User: The target is an LPXTG surface protein from Staphylococcus aureus, possibly just one domain of it: MQKLKRAKNAEIAKIEAIQPATTTKDDAKQAITTKANERKAAIAQTQDITAEEIAAANADVDNAVTQANSNIEAANSQNDVDQAKTTGETSIDQVTQQLIKKQLHVMKSQQF
The starting design is an antibody Fv: VH: EVQLVESGGGLVQPGGSLRLSCAASGFTFSKFWMSWVRQAPGKGLEWVSLISSKGSRIYYADSVKGRFTISRDNSKNTLYLQMNSLRAEDTAVYYCARVRKLILYYIIDVWGQGTLVTVSS VL: DIQMTQSPSSLSASVGDRVTITCQASQDIYSKLNWYQQKPGKAPKLLIYDADTLRTGVPSRFSGSGSGTDFTFTISSLQPEDIATYYCQQGNSLPLTFGQGTKVEIK

A model of the two together, with the target as the first chain:
Amino acid sequence: MQKLKRAKNAEIAKIEAIQPATTTKDDAKQAITTKANERKAAIAQTQDITAEEIAAANADVDNAVTQANSNIEAANSQNDVDQAKTTGETSIDQVTQQLIKKQLHVMKSQQF
Amino acid sequence: EVQLVESGGGLVQPGGSLRLSCAASGFTFSKFWMSWVRQAPGKGLEWVSLISSKGSRIYYADSVKGRFTISRDNSKNTLYLQMNSLRAEDTAVYYCARVRKLILYYIIDVWGQGTLVTVSS
Amino acid sequence: DIQMTQSPSSLSASVGDRVTITCQASQDIYSKLNWYQQKPGKAPKLLIYDADTLRTGVPSRFSGSGSGTDFTFTISSLQPEDIATYYCQQGNSLPLTFGQGTKVEIK
Repeated sequence: MQKLKRAKNAEIAKIEAIQPATTTKDDAKQAITTKANERKAAIAQTQDITAEEIAAANADVDNAVTQANSNIEAANSQNDVDQAKTTGETSIDQVTQQLIKKQLHVMKSQQF
Repeated sequence: EVQLVESGGGLVQPGGSLRLSCAASGFTFSKFWMSWVRQAPGKGLEWVSLISSKGSRIYYADSVKGRFTISRDNSKNTLYLQMNSLRAEDTAVYYCARVRKLILYYIIDVWGQGTLVTVSS
Repeated sequence: DIQMTQSPSSLSASVGDRVTITCQASQDIYSKLNWYQQKPGKAPKLLIYDADTLRTGVPSRFSGSGSGTDFTFTISSLQPEDIATYYCQQGNSLPLTFGQGTKVEIK
């Protein structure tokens, strides 16, 4: 039992020490860029949004991309790359969710 | 006062064609996305197609893609659905629908009365 | 595609009863859920959008709740004029998809 536990722990430690490949980090950053571009396109195509609101939302997307790319580059394992990617995608989604809440507030105030 | 009035439904043979129209009034038609939604007799609602306010973006359900064409004429406040290669499973009441498009969120806020399309041999 | 599963398919209740209808999405749709009422022989009518926001003119006995994948529609005190089929619909992504409907009848 103790010998098997030591072997399993040593195997786990080897797996955890594996650094993610540069291509894996590049793939995560590309996914972030793709998501950001999709969200900017969605922002530009919506009803009743001003140029100022579009610019502010696009700036927020850019800030989320910058933070996500920084977190991906700092990652030390495949699990950390995946988490940084997911967190970054969520942050980009939150920009559009906040803008949707503004749109719904305006609709409600107009007795929709 | 906001109204959508469909017309052009009727009885048609399988493989035939039919053109539906929807006359819009009481709102600025060119500011809204528009959709067709259908309901087979005794069944639920099925989204069919969607067109952007300027007509530049068009989407179809897989079940009708390649056979149906949505279009709009903003100068006439009219939405159209050209239905070709009709099948028995296309038999339904077809509703014209006004869509309020938010960022990544679609709300159907006004429905027409519907027009019946029957596809039968 | 996002599947919408609505329960029950039908129900029968007395005037004054509390009626609850549930709707489950196969993926996270945040709060992007709409509820429609369709009275017999009529077109659907939007009652609730954004999961819980009543359209202007909709009686306060109607309510909605939920987010993510699980949503609830409630009639706090069923009235005779509420005889209808009720549909949930996700507005998050194309294709737009509806629940199969819940037929509400008076006993």
How does it sit?

Reply: Every structure and binding effect here is computed, not measured. H: and L: mark the heavy and light chains, numbered sequentially along each, and target residues have no prefix.

CDR-H3 lies against the target's helices. H:L102 meets Q103, L104 and M107, H:I103 sits among I43, T46, T96, L99, I100 and Q103, and H:L104 reaches R39 and A42. The backbones of H:K31 and H:K101 hydrogen-bond to the loop at Q47. CDR-L2 and nearby framework residues gather around F112, at the target's end.

User: In CDR-L2, L:T56 touches Q111 and hydrogen-bonds to the backbone of Q111 and F112. Is the L:T56->S variant predicted to bind more strongly?

Reply: No, it appears comparable. Serine loses the side-chain bond to F112 but keeps the other contacts, so threonine's methyl group seems dispensable. The starting design remains the incumbent.

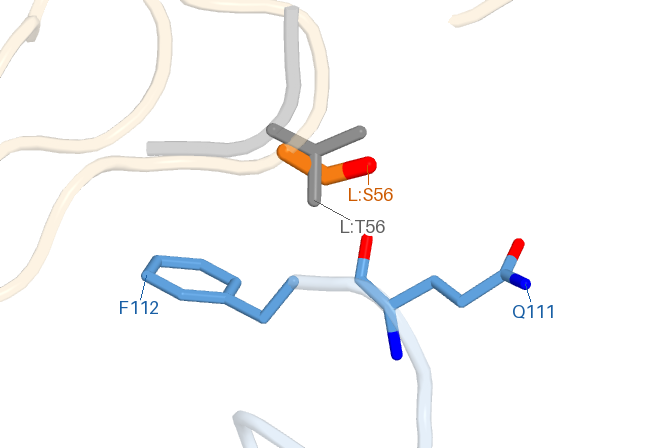
L:T56->S beside Q111 and F112, with the old side chain gray, the new one orange and target residues blue. The close-ups each come from a single predicted structure, whose polar contacts are dashed; only those that persist from model to model count as bonds in the text.

User: H:I103 occupies that largely hydrophobic patch, its backbone bonded to T46 and Q103. After H:I103->V, is the binder expected to attach better?

Reply: Yes, it is predicted to attach better, and this becomes the incumbent. Valine still contacts I43, T46, T96, L99 and I100, though it loses the packing against Q103 and the backbone bond to T46. Those losses don't explain a gain, but a smaller branched side chain may fit more comfortably.

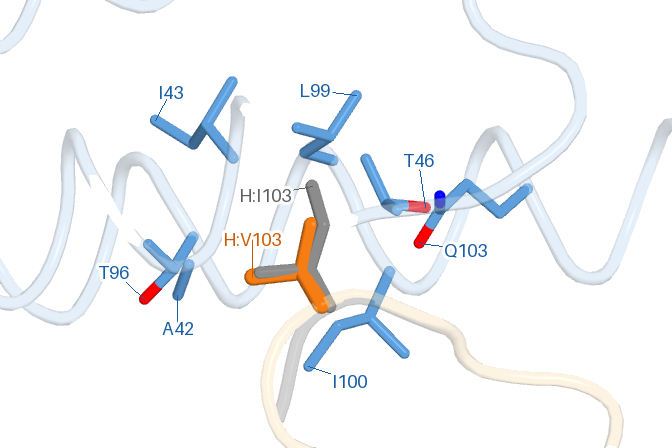
H:I103->V among I43, T46, T96, L99, I100 and Q103.

User: H:F32, in CDR-H1, rests against Q47. Is H:F32->Y a stronger or weaker binder in the model?

Reply: Neither, it is predicted to be about on par with the incumbent, which stays. The ring still meets Q47, and the added hydroxyl finds no new partner on the target.

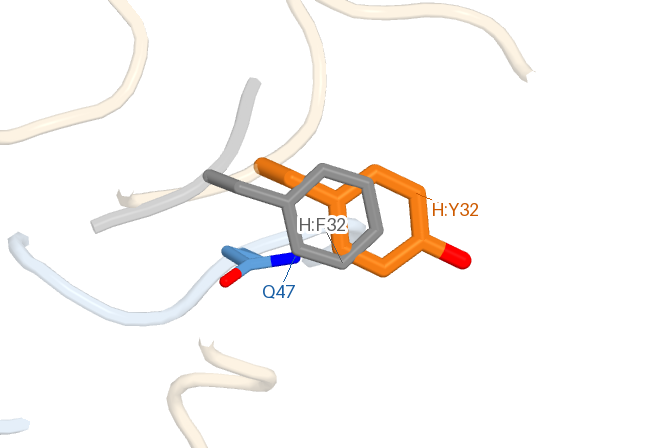
H:F32->Y next to Q47.

User: In the incumbent, H:R100 of CDR-H3 lies against M107 and F112. Is H:R100->I predicted to bind more strongly?

Reply: No, it appears comparable and is not kept. Isoleucine touches the same residues, suggesting that nonpolar contact matters more here than charge. Arginine's starting salt bridge to D48 is already absent from the incumbent.

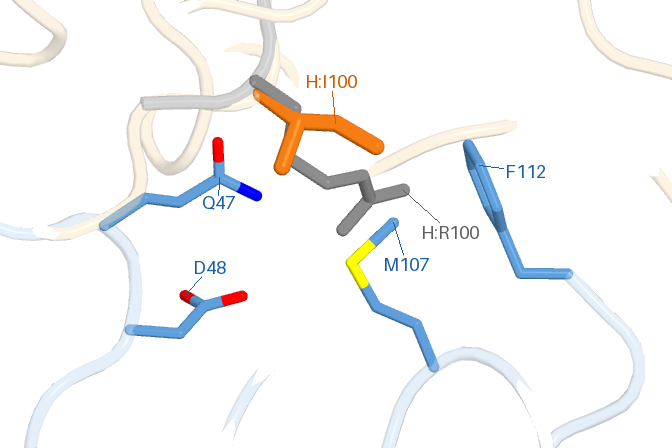
H:R100->I with D48, M107 and F112.

User: H:L102 spans Q103, L104 and M107. Does the model have the binder attaching better after H:L102->T?

Reply: No, it is predicted to attach less well, so leucine stays. Threonine reaches only Q103. H:Y105 picks up a contact with L104, but that apparently cannot replace leucine's hydrophobic coverage of the helix.

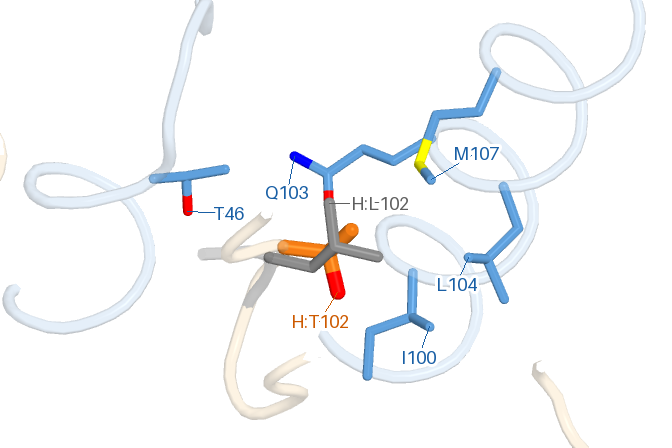
H:L102->T facing Q103, L104 and M107.

User: L:R55, in CDR-L2, leans on F112. Is L:R55->K modelled as stronger or weaker than the incumbent?

Reply: Neither, it is predicted to be about level, and arginine stays. Lysine offers F112 a similarly long, positively charged side chain. Elsewhere, H:L104 gains a contact with T96 and L:T56 loses its packing against Q111.

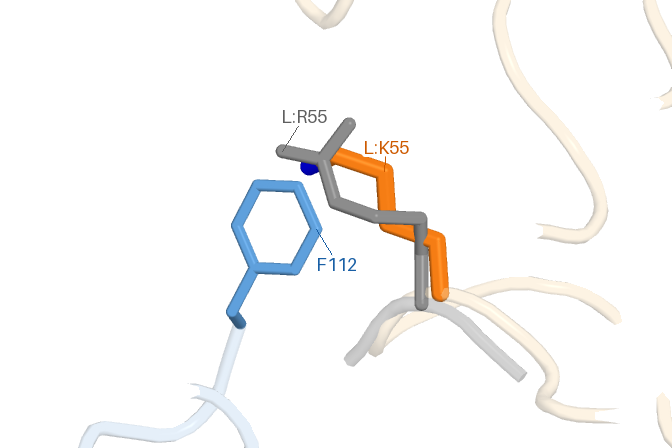
L:R55->K beside F112.

User: Back at H:L102, with its contacts to Q103, L104 and M107, is H:L102->Q predicted to bind more strongly?

Reply: No, it appears to bind far more weakly and is dropped. Glutamine retains only M107, while H:Y105 again moves against L104. Glutamine has the length, but its polar amide probably suits this greasy surface poorly.

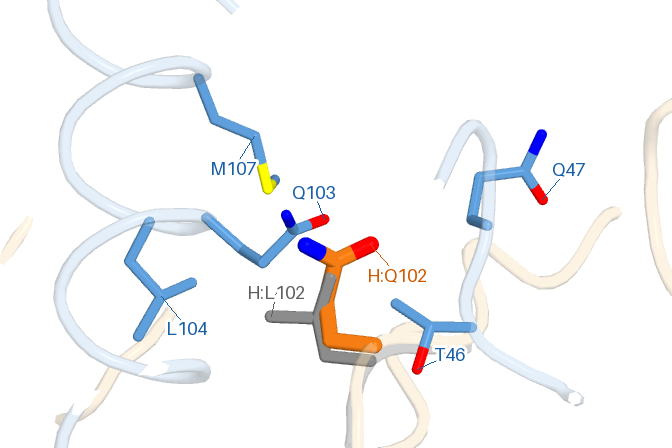
H:L102->Q near Q103, L104 and M107.

User: H:L104, in CDR-H3, contacts R39 and A42. After H:L104->Y, is attachment expected to improve?

Reply: No, the variant is predicted to attach less well, so the incumbent stands. Tyrosine keeps both contacts, adds T96 and hydrogen-bonds to R39, and H:Y105 gains the target's L104. These contacts don't account for the decline, though the bulky ring may strain the loop's fit.

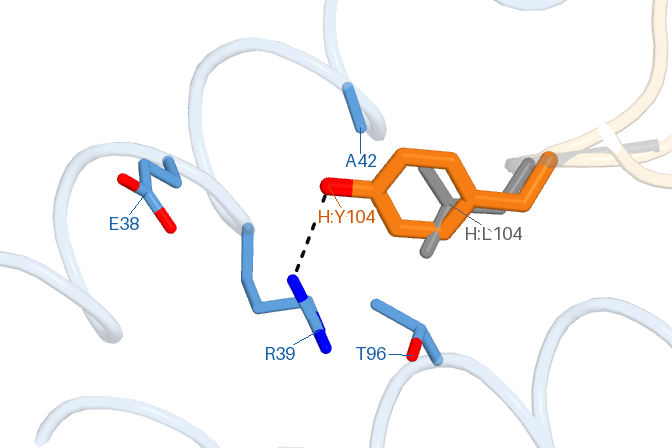
H:L104->Y with R39, A42 and T96.

User: L:K32, in CDR-L1, only grazes I100. Is L:K32->L a stronger or weaker binder by prediction?

Reply: Stronger in the model, and it becomes the incumbent, carrying H:V103 along. Leucine settles against I100, and replacing a charge with a nonpolar partner there probably helps.

Other contacts shift too. H:K101 now touches and hydrogen-bonds to Q45, the backbone bond of H:V103 moves from Q103 to T46, and L:T56 stops packing against Q111. The benefit may therefore not be purely local.

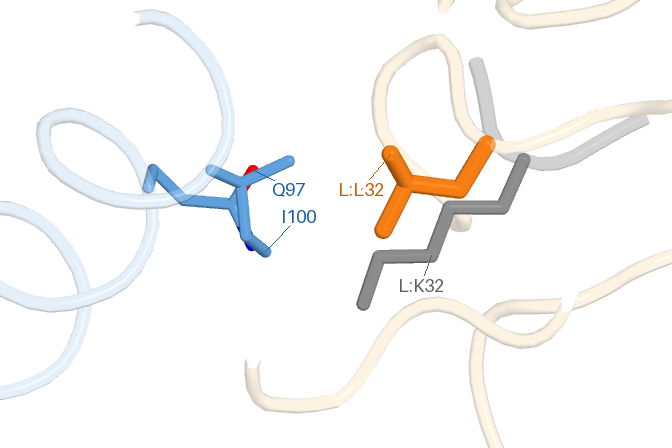
L:K32->L near Q97 and I100.

User: L:D50, in CDR-L2, touches L104 and forms a salt bridge with K108. Is L:D50->E predicted to bind more strongly?

Reply: No, it appears comparable, and aspartate stays. Glutamate preserves both interactions, so either length of acid seems to serve.

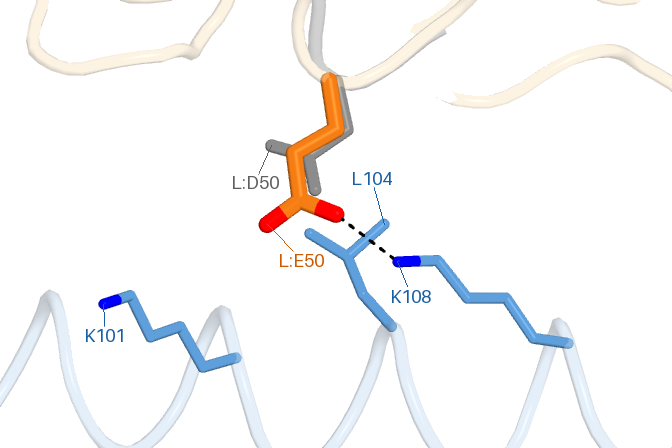
L:D50->E with K101, L104 and K108.

User: H:L102 still covers Q103, L104 and M107. With H:L102->P, is the binder expected to attach better?

Reply: No, it is predicted to attach less well and is set aside. Proline touches only Q103, and both H:W33 and H:K101 lose hold of Q45. Though nonpolar, proline lacks leucine's reach and may distort the loop. All three replacements give up direct contact with L104, which suggests this position needs both length and hydrophobicity.

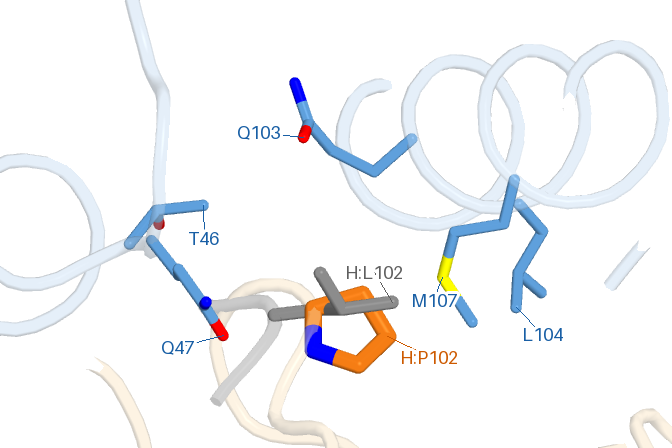
H:L102->P opposite Q103, L104 and M107.

User: H:F32 still rests on Q47. Is H:F32->L modelled as stronger or weaker?

Reply: Neither, it is predicted to be about on par, so phenylalanine stays. Leucine only brushes Q47, while L:S31 gains a hydrogen bond and L:D50 a salt bridge to the target's K101. Either the ring contributes little or those gains offset its loss.

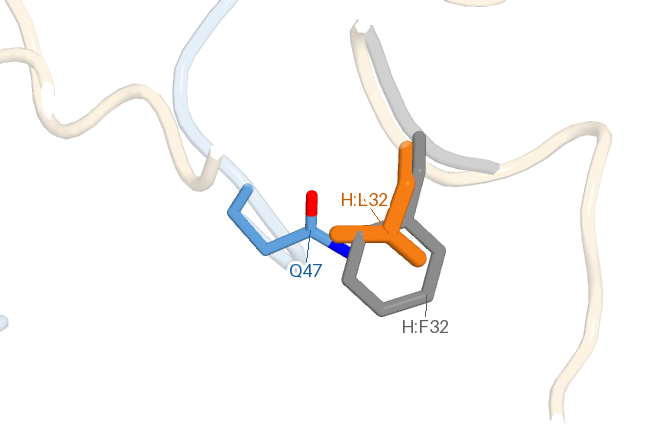
H:F32->L beside Q47.

User: The framework residue L:Y49 lies against L104 and F112. Is L:Y49->S predicted to bind more strongly?

Reply: No, it appears to bind more weakly, and tyrosine stays. Serine hardly reaches L104 and M107. H:R100 and H:D109 also lose F112, and H:L102 loses M107, so the ring probably supports this whole cluster. L:S31 and L:D50 gain bonds to K101 here too, without making up the difference.

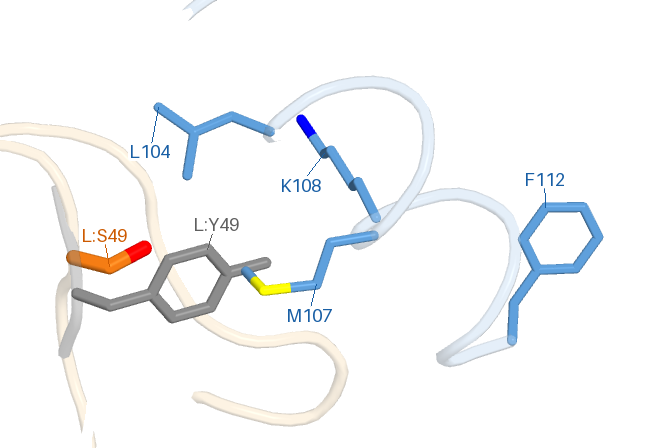
L:Y49->S with L104, M107, K108 and F112.

User: L:T53, in CDR-L2, both touches and hydrogen-bonds to K108. After L:T53->A, is attachment expected to be better?

Reply: No, it is predicted to be about as before, and the change is not kept. Alanine still touches K108 without the hydrogen bond. That bond may be worth little because water can satisfy the lysine instead.

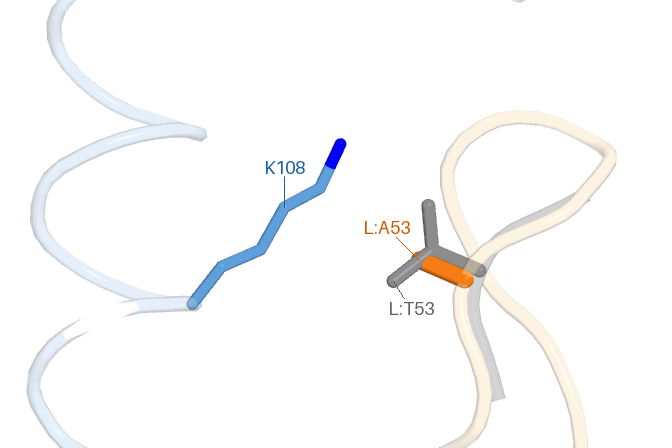
L:T53->A next to K108.

User: H:V103 now nestles among A42, I43, T96, L99 and I100, its backbone bonded to T46. Is H:V103->Y a stronger or weaker binder in the model?

Reply: Far weaker by prediction, so valine stays. Tyrosine keeps I43, L99, I100 and the backbone bond, but trades A42 and T96 for packing against T46 and I49. H:K101 also loses Q45. Since valine outdoes isoleucine too, the likely reason is a pocket with little room to spare.

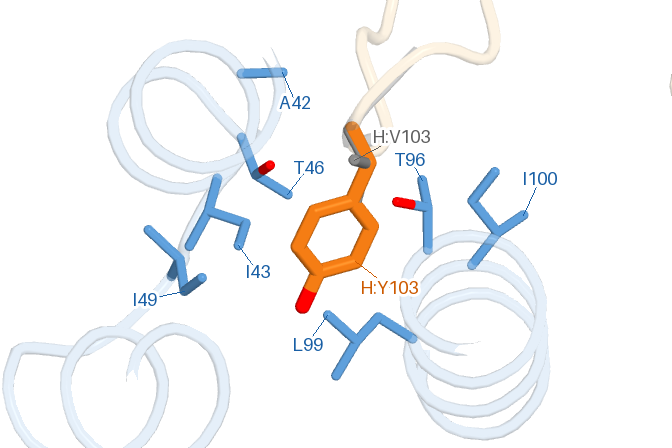
H:V103->Y among A42, I43, T46, I49, T96, L99 and I100.

User: Which design is best overall?

Reply: The one carrying H:I103->V + L:K32->L. It is predicted to bind far better than the starting design, with a confidently modelled interface.

Its sequence is: VH: EVQLVESGGGLVQPGGSLRLSCAASGFTFSKFWMSWVRQAPGKGLEWVSLISSKGSRIYYADSVKGRFTISRDNSKNTLYLQMNSLRAEDTAVYYCARVRKLVLYYIIDVWGQGTLVTVSS VL: DIQMTQSPSSLSASVGDRVTITCQASQDIYSLLNWYQQKPGKAPKLLIYDADTLRTGVPSRFSGSGSGTDFTFTISSLQPEDIATYYCQQGNSLPLTFGQGTKVEIK

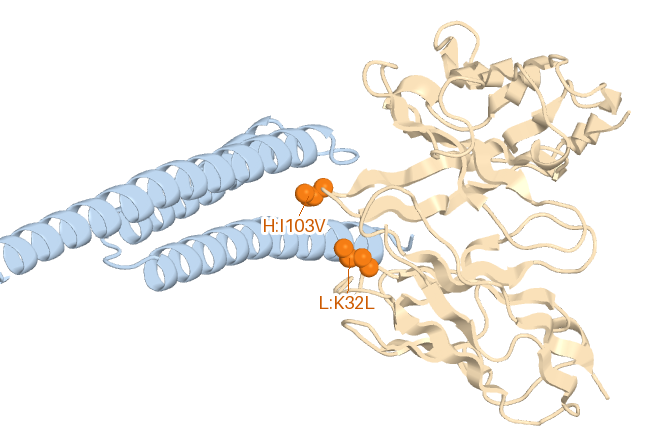
The final complex, with the target pale blue, the binder pale orange and the side chains from H:I103->V + L:K32->L as orange spheres.

User: What does this target want from a binder?

Reply: The predictions favor well-fitted hydrophobic side chains against its helices. That means a small branched valine at H:103 for the pocket around I43, L99 and I100, and leucine at H:102 across Q103, L104 and M107. They also favor leucine at H:104 beside R39 and A42, leucine at L:32 against I100, and the ring of L:Y49 against L104 and F112.

H:32, H:100, L:50, L:53, L:55 and L:56 tolerate the changes tried without a predicted gain, although an acid facing K108 is present throughout.

The models argue against tyrosine at H:103 or H:104, polar or short residues at H:102, a charged lysine at L:32, and shrinking L:Y49 to serine. An extra hydrogen bond or salt bridge does not by itself bring stronger predicted binding, and the fit of the nonpolar core appears to matter more.